# Mutating an antibody Fv against a bacterial WYL domain-containing protein

The target is a bacterial WYL domain-containing protein: MAVNVQMLVTDQLDLGQIRAAIRNRVKLRLVYSDQAGEASERIIWPIGVVYFEAVRLVVGWCELRQDFRHFRTDRIQQVTFLSEVYAAQTCDLLRAWREAEARKNACQVIRSVALEQEVLL

The starting Fv, numbered sequentially along each chain: VH: QVQLVESGGGVVKPGGSLRVSCVVSGFTSLLYSDHWVRQAPGKGLEWVSSILFDGSIINYAESVKGRFTISRDNAKNSLYLQMNSLRAEDTAVYYCARSIPAFGSGIFLDPWGQGTLVTVSS VL: QAVVTQPPSVSGAPGQRVIISCTGSGSNIGDDDSVHWYQQLPGTAPKLLIYGNNERPSGVPDRFSGSKSGTSASLAITGLQAEDEADYYCQSSDSRGNLVFGGGTKLTVL

Predicted starting complex, target first:
């Protein structure tokens, strides 16, 4: 019997460790696949875990893009928990993220993420 | 809304030093990056340097690395570019600009200051 | 050395449509990269015209539009007006997060 291996990356990600990194403001290094399947490496400041359209997303500030991104957990090939911490407090980052979402005029995404973020705080 | 005003431009001899400044007003967002972009007379735009709001990430164009230092003073809402070992090719209008995130859009510059002219000549 | 290429000039008559191209590589205009456009009127600072490939900031008329396909991006200006005569720059980022500007395109309204 053949098994579809595309779910293995999502099933291996420990969201408990991600949530601990958020609480402790630990930087993550991600190896991440874009929509075209091209892998890239980035350092992020994780700020939340959210649910959107049946997928789990890690929300973070991406140092390379200097922008907030949603990272689909099924596209994260590798997570490294760095020794570095980011100085900005979680409440300030969440406010900045809400401002960035509003500037992009993505009201449905903002409402959905705001509810999940309250659980994490 | 957010306004940026540059100052400190002037005439300096090759090998000299000059510091340009940018004062930011009307902004309270936490996450942004500040940038210096220059434009030589009659030429296009050239990105020079950037600094994240907390100073933790700094980048330089290869043409200025080792000679220019970007810094910020958040108590004064000010951005600085210290330019040392100046060369004739550093002659340009120097603009400061800010990048404020719009989720998923990458790094783009809005607003811009008016620019300050730096002239390097004998 | 990341390079983004624009034509040095384009022209059009009032009311016409012009397109300004911006061409790079996968390392600066790939699938996960965004292209932004700036207008610079003579003697003034650049002004953001398009961000995130195709988004217009408040106050920019809808006759300005942007698009991206493959490693190329385009700025389209319809209903050309005399005040559109300016220099236009595209901008992306390289793989290290440094900003990369195109060489600029001078638009002449005939």
């Amino acid at each position: 019997m053949a098994v579809n291996v595309q779910m293995l990356v999502t099933d291996q990600l420990d969201l408990g460790q991600i949530r601990a990194a958020i609480r402790n403001r630990v930087k993550l290094r991600l190896v991440y696949s874009d929509q075209a399947g091209e892998a890239s490496e980035r350092i992020i400041w994780p700020i939340g875990v959210v649910y959107f359209e049946a997928v789990r997303l890690v929300v973070g500030w991406c140092e390379l893009r200097q922008d907030f991104r949603h990272f689909r957990t099924d596209r994260i090939q590798q997570v490294t928990f760095l020794s570095e911490v980011y100085a900005a407090q979680t409440c300030d980052l969440l406010r900045a993220w809400r401002e960035a979402e509003a500037r992009k005029n993505a009201c449905q995404v903002i409402r959905s993420v705001a509810l999940e973020q309250e659980v994490l705080l | 809304q957010v306004q940026l005003v540059e100052s400190g431009g002037g005439v300096v001899k090759p090998g000299g030093s000059l510091r340009v400044s940018c004062v930011v007003s009307g902004f309270t967002s936490l996450l942004y990056s500040d940038h210096w972009v220059r434009q030589a007379p009659g030429k296009g735009l050239e990105w020079v340097s950037s600094i994240l709001f907390d100073g933790s990430i700094i980048n330089y164009a290869e043409s200025v690395k080792g000679r220019f230092t970007i810094s910020r003073d958040n108590a004064k809402n000010s951005l600085y570019l210290q330019m040392n070992s100046l060369r004739a090719e550093d002659t340009a209008v120097y603009y400061c600009a800010r990048s404020i995130p719009a989720f998923g859009s990458g790094i783009f510059l809005d607003p811009w200051g008016q620019g300050t002219l730096v002239t390097v000549s004998s | 050395q990341a390079v983004v290429t624009q034509p040095p000039s384009v022209s059009g008559a009032p009311g016409q449509r012009v397109i300004i191209s911006c061409t790079g590589s996968g390392s600066n205009i790939g699938d996960d990269d965004s292209v932004h456009w700036y207008q610079q009127l003579p003697g003034t600072a650049p002004k953001l015209l398009i961000y995130g490939n195709n988004e217009r900031p408040s106050g920019v008329p809808d006759r300005f539009s942007g698009s991206k396909s493959g490693t190329s991006a385009s700025l389209a200006i319809t209903g050309l007006q005399a005040e559109d005569e300016a220099d236009y720059y595209c901008q992306s980022s390289d793989s290290r997060g440094n900003l990369v500007f195109g060489g600029g395109t001078k638009l002449t309204v005939l």

All structures and binding effects here are model predictions, and experiments might show something different.

## Heavy Leu31Ile and Ile100Val

Do heavy Leu31Ile and Ile100Val reduce predicted binding? No, they increase it, and this pair joins the parent, the best design so far.

In CDR-H1, Ile31 still rests against target Trp61, Leu93 and Ala96 but leaves Phe68, which heavy Pro101 picks up. Heavy Leu52 and Phe53 gain contacts with target Trp61 and Ala88. In CDR-H3, Val100 loses its predecessor's packing and backbone hydrogen bond with target Arg103, and light Asp32 loses its salt bridges. Better hydrophobic fit may outweigh these losses, though neither mutation can be credited alone.

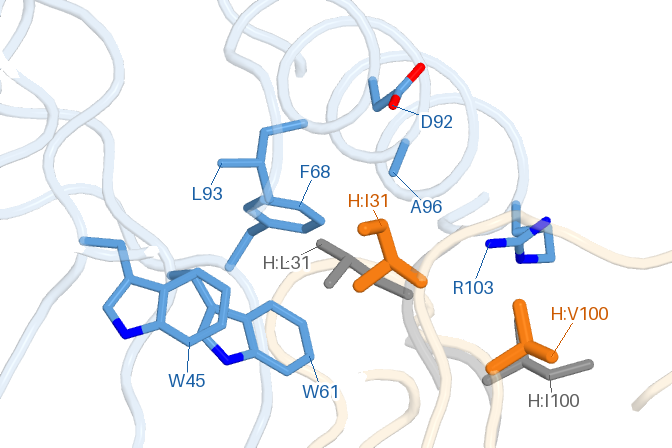
Heavy Leu31Ile and Ile100Val with target Trp61, Phe68, Leu93, Ala96 and Arg103, showing old side chains in gray, new ones in orange and the target in blue. In every panel, a dashed line is a polar contact in that particular model; the text counts only contacts that most of the models share.

## Light Arg96Lys

Does light Arg96Lys make the binder stick better? No, predicted binding stays roughly where it was, and the parent stands.

Either side chain at this CDR-L3 position only grazes target Leu64, so exchanging one positive charge for another probably matters little.

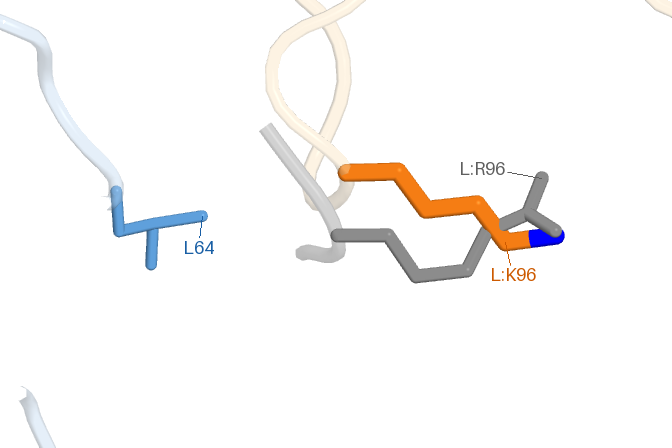
Light Arg96Lys beside target Leu64.

## Heavy Phe103Ile and light Ser93Glu

Do heavy Phe103Ile and light Ser93Glu strengthen, weaken or preserve binding? They strengthen it, by this estimate, and both are carried forward.

Ile103 keeps phenylalanine's contacts with target Phe68, His70, Ala100 and Glu101, and its backbone hydrogen bond with Ala100, while trading Arg69 for Trp97. In CDR-L3, Ser93 has no lasting contact, whereas Glu93 forms a salt bridge with target Arg65. Light Asp32 also recovers bridges to target Arg42 and Arg65. Packing, charge pairing or both could explain the gain.

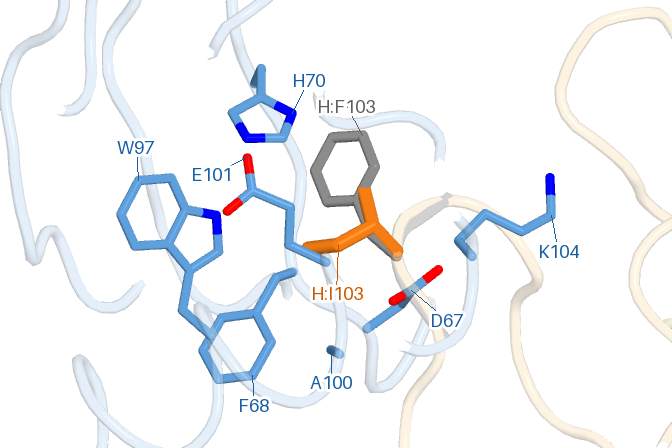
Heavy Phe103Ile among target Phe68, His70, Trp97, Ala100 and Glu101.

## Heavy Ser105Arg and light Gly52Asp

Is predicted binding enhanced by heavy Ser105Arg with light Gly52Asp? No, it is greatly diminished, and both are dropped.

The backbone of Ser105 hydrogen-bonds to target Asp67, but Arg105 merely brushes Asp67 and Lys104. In CDR-L2, Asp52 loses glycine's faint contact with Lys104. Heavy Ile103 gains a bond to Asp67 but loses the one to target Ala100. A long positive side chain near a lysine may unsettle CDR-H3, though the light mutation could share the blame.

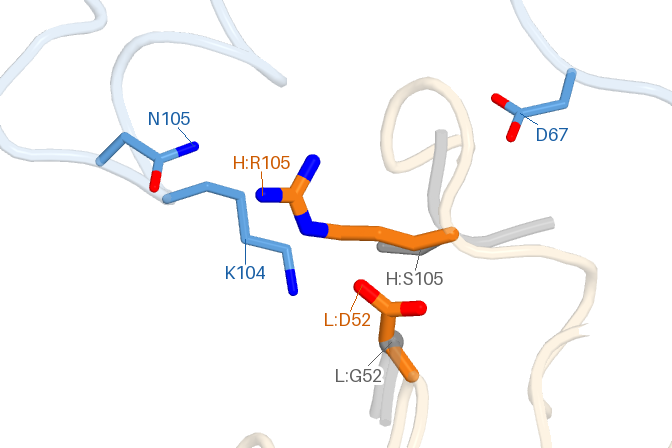
Heavy Ser105Arg and light Gly52Asp near target Asp67, Lys104 and Asn105.

## Heavy Ser105Ile and Ile107Leu

With heavy Ser105Ile and Ile107Leu, is binding tightened or loosened? Much loosened, the prediction suggests, so the parent stays.

Ile105 lies against target Lys104 but gives up the bond to Asp67, while Leu107 keeps isoleucine's contact with target Gln66. Light Asp32 and Glu93 each lose a salt bridge. A branched, nonpolar residue at 105 may suit this polar stretch poorly, but this step does not isolate it.

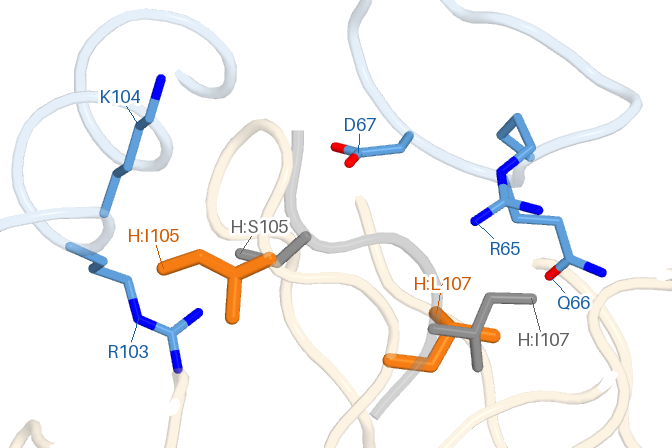
Heavy Ser105Ile and Ile107Leu near target Gln66, Asp67 and Lys104.

## Heavy Pro101Glu and light Asp32Tyr

Do heavy Pro101Glu and light Asp32Tyr reduce predicted binding? Yes, sharply, and neither is kept.

In the parent, Pro101 sits against target Trp61 and Phe68 and hydrogen-bonds through its backbone to Arg103. Asp32, in CDR-L1, pairs with target Arg42, Arg65 and Arg69. The variant cannot be placed reliably on the target, so its contacts are unknown. Putting a charge on an aromatic surface and removing one from an arginine cluster could each be costly.

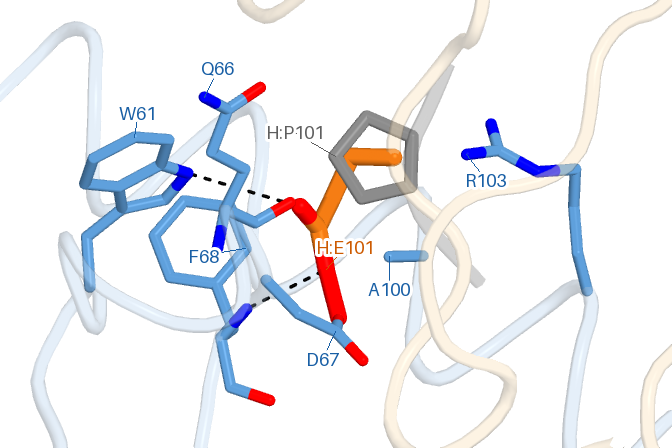
Heavy Pro101Glu with target Trp61, Phe68 and Arg103.

## Heavy Ile57Val and Ile103Leu

Do heavy Ile57Val and Ile103Leu make the binder stick better? No, they make predicted binding worse and are discarded.

In CDR-H2, Val57 still meets target Glu63. Leu103 keeps most of isoleucine's contacts but misses target Trp97, and light Asp32 loses its bridge to Arg42. Branching at 103 may matter for fit, although the smaller valine could also contribute.

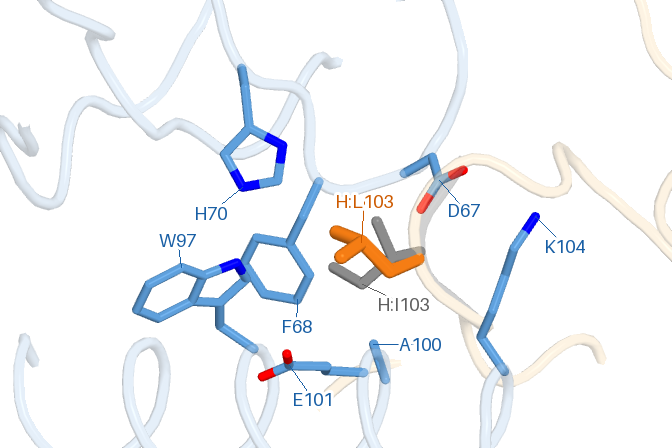
Heavy Ile103Leu among target Phe68, His70, Trp97, Ala100 and Glu101.

## Heavy Gly106Asp

Does heavy Gly106Asp strengthen, weaken or preserve binding? It preserves it, by this estimate, and the parent keeps glycine.

Asp106 retains the backbone bond to target Asp67 and adds salt bridges with Arg65 and Arg69. However, its negative charge sits close to Asp67, and light Asp32 loses its bridge to Arg65. These effects plausibly cancel.

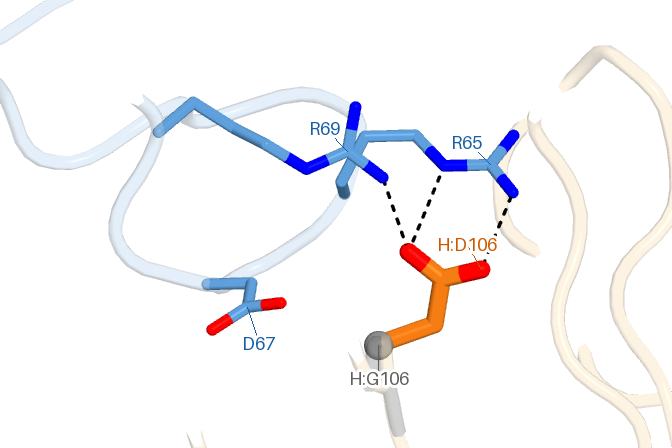
Heavy Gly106Asp with target Arg65, Asp67 and Arg69.

## Heavy Ser105His

Is predicted binding enhanced by heavy Ser105His? No, it is essentially unaltered, and serine stays.

His105 keeps the bond to target Asp67, leans on Lys104 and hydrogen-bonds to that lysine's backbone, while light Glu93 loses its bridge to Arg65. A larger residue can therefore fit here. Unlike arginine and isoleucine in the earlier pairs, histidine preserves the Asp67 bond, which may be what counts.

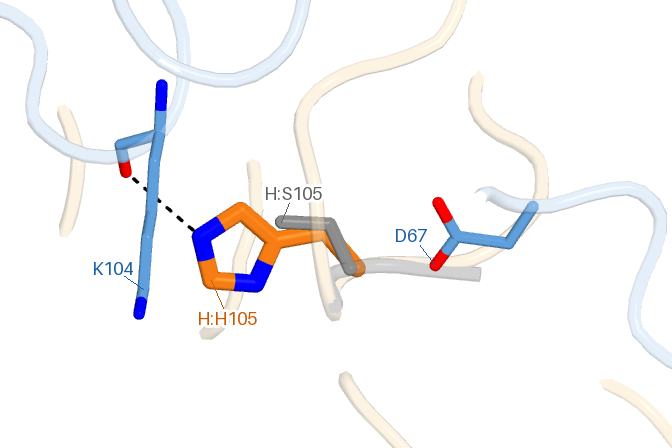
Heavy Ser105His beside target Asp67 and Lys104.

## Heavy Gly106Pro and Ile107Phe

With heavy Gly106Pro and Ile107Phe, is binding tightened or loosened? Loosened, going by the prediction, and both are set aside.

Pro106 contacts target Arg65 and Asp67, and Phe107 adds Arg65 to the existing Gln66 contact. But proline has no backbone NH to donate, and both 106 and heavy Ser105 lose their bonds to Asp67. The extra packing apparently fails to compensate.

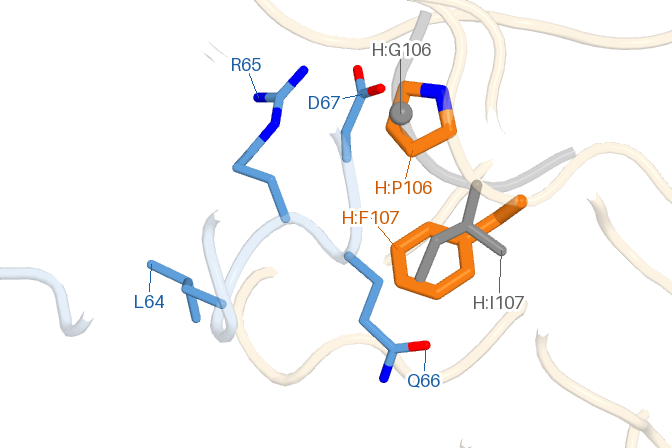
Heavy Gly106Pro and Ile107Phe near target Arg65, Gln66 and Asp67.

## Heavy Ser33Gly and light Ser95Tyr

Do heavy Ser33Gly and light Ser95Tyr reduce predicted binding? No, it holds, and the parent is unchanged.

Gly33, in CDR-H1, gives up a marginal contact with target Gln66. Tyr95, in CDR-L3, only skims target Leu64, as serine does. CDR-H3 gains some contacts and loses others, and both mutated sites seem peripheral.

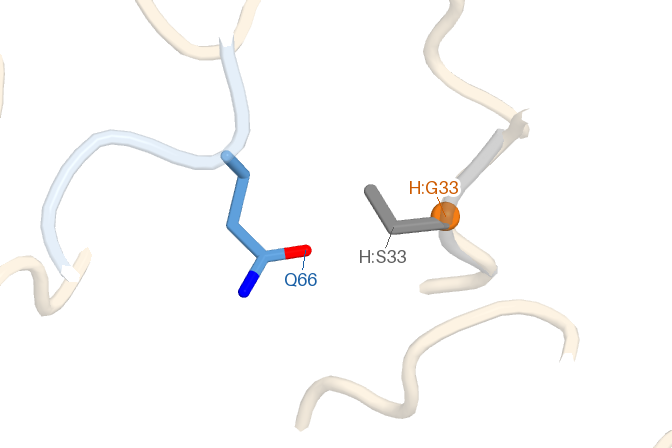
Heavy Ser33Gly near target Gln66.

## Light Asp33Thr

Does light Asp33Thr make the binder stick better? Yes, it improves predicted binding and joins the parent.

In CDR-L1, Asp33 forms a salt bridge with target Arg65, which Thr33 scarcely reaches. Light Asp32 gains a backbone hydrogen bond to target Arg69, and heavy Ile103 loses contact with His70. These changes do not clearly explain the gain. With light Asp32 and Glu93 already engaging Arg65, removing another acid may ease crowding of negative charge.

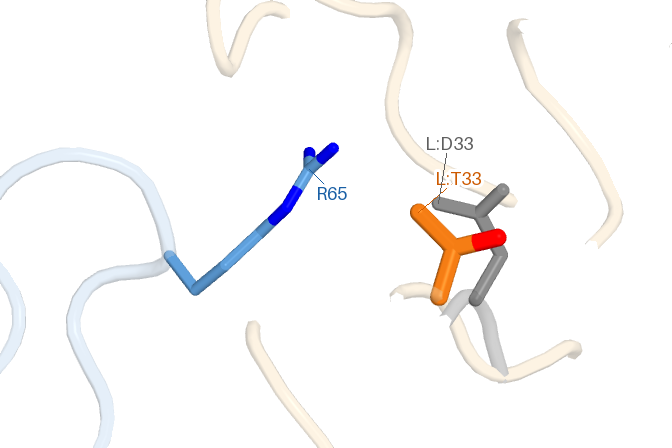
Light Asp33Thr beside target Arg65.

## Heavy Pro101Asp and Ile103Leu

Do heavy Pro101Asp and Ile103Leu strengthen, weaken or preserve binding? They weaken it greatly, by this estimate, and are rejected.

Asp101 loses proline's packing on target Trp61 and Phe68 and its bond to Arg103. Leu103 leaves the site around target Trp97 and Ala100 and lies against Arg103 instead. Since leucine stays in that site when paired with Ile57Val, the acid at 101 is the likelier cause of this shift.

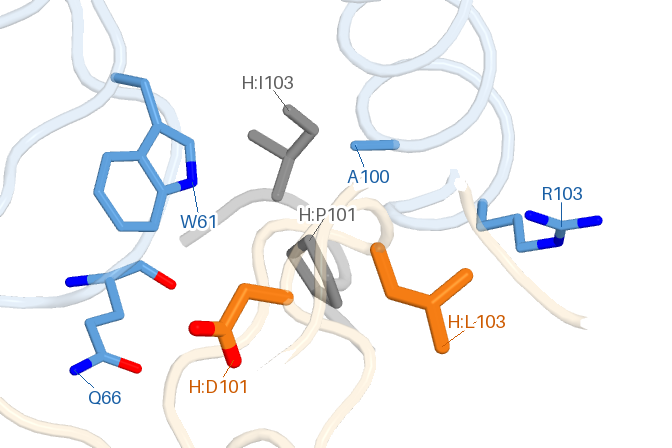
Heavy Pro101Asp and Ile103Leu with target Trp61, Gln66, Ala100 and Arg103, the old binder overlaid on the new pose.

## Light Arg96Lys

On the current parent, is predicted binding enhanced by light Arg96Lys? No, it is essentially unaltered, and arginine remains.

Both residues again make only glancing contact with target Leu64, consistent with a position at the interface's edge.

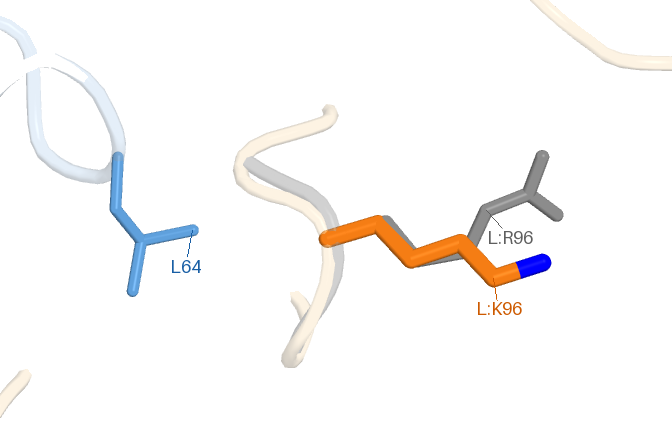
Light Arg96Lys next to target Leu64.

## What this target wants

The best design carries heavy Leu31Ile, Ile100Val and Phe103Ile with light Asp33Thr and Ser93Glu. It has a confidently modelled interface and is predicted to bind far better than the start.

Its sequence is: VH: QVQLVESGGGVVKPGGSLRVSCVVSGFTSLIYSDHWVRQAPGKGLEWVSSILFDGSIINYAESVKGRFTISRDNAKNSLYLQMNSLRAEDTAVYYCARSVPAIGSGIFLDPWGQGTLVTVSS VL: QAVVTQPPSVSGAPGQRVIISCTGSGSNIGDDTSVHWYQQLPGTAPKLLIYGNNERPSGVPDRFSGSKSGTSASLAITGLQAEDEADYYCQSEDSRGNLVFGGGTKLTVL

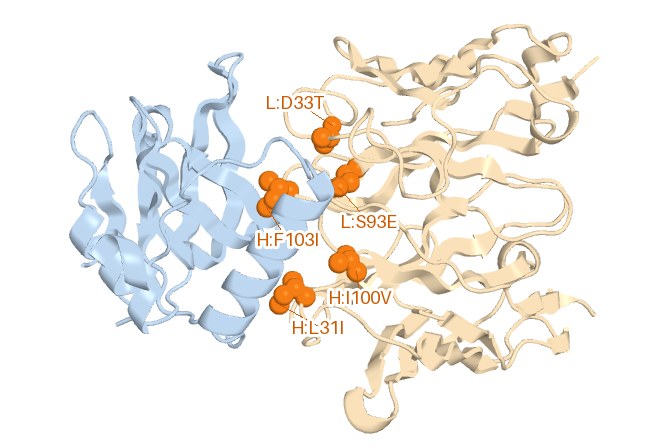
The final complex, with the target pale blue, the binder pale orange and side chains that differ from the start as orange spheres.

The predictions favor nonpolar heavy-chain side chains on the target's hydrophobic surfaces: Ile31 on Trp61, Leu93 and Ala96; Leu52 and Phe53 on Trp45; Pro101 on Trp61 and Phe68; and Ile103 on Phe68, Trp97 and Ala100. They also favor heavy 104 to 106 keeping their backbone hydrogen bonds to target Asp67, with serine or histidine at 105 and glycine or aspartate at 106. Facing the target's arginines, they favor acids at light 32 and 93 but neutral threonine at light 33, so an extra salt bridge need not help.

The predictions argue against acids at heavy 101, leucine at 103, arginine or isoleucine at 105 and proline at 106, although each appears only alongside another mutation.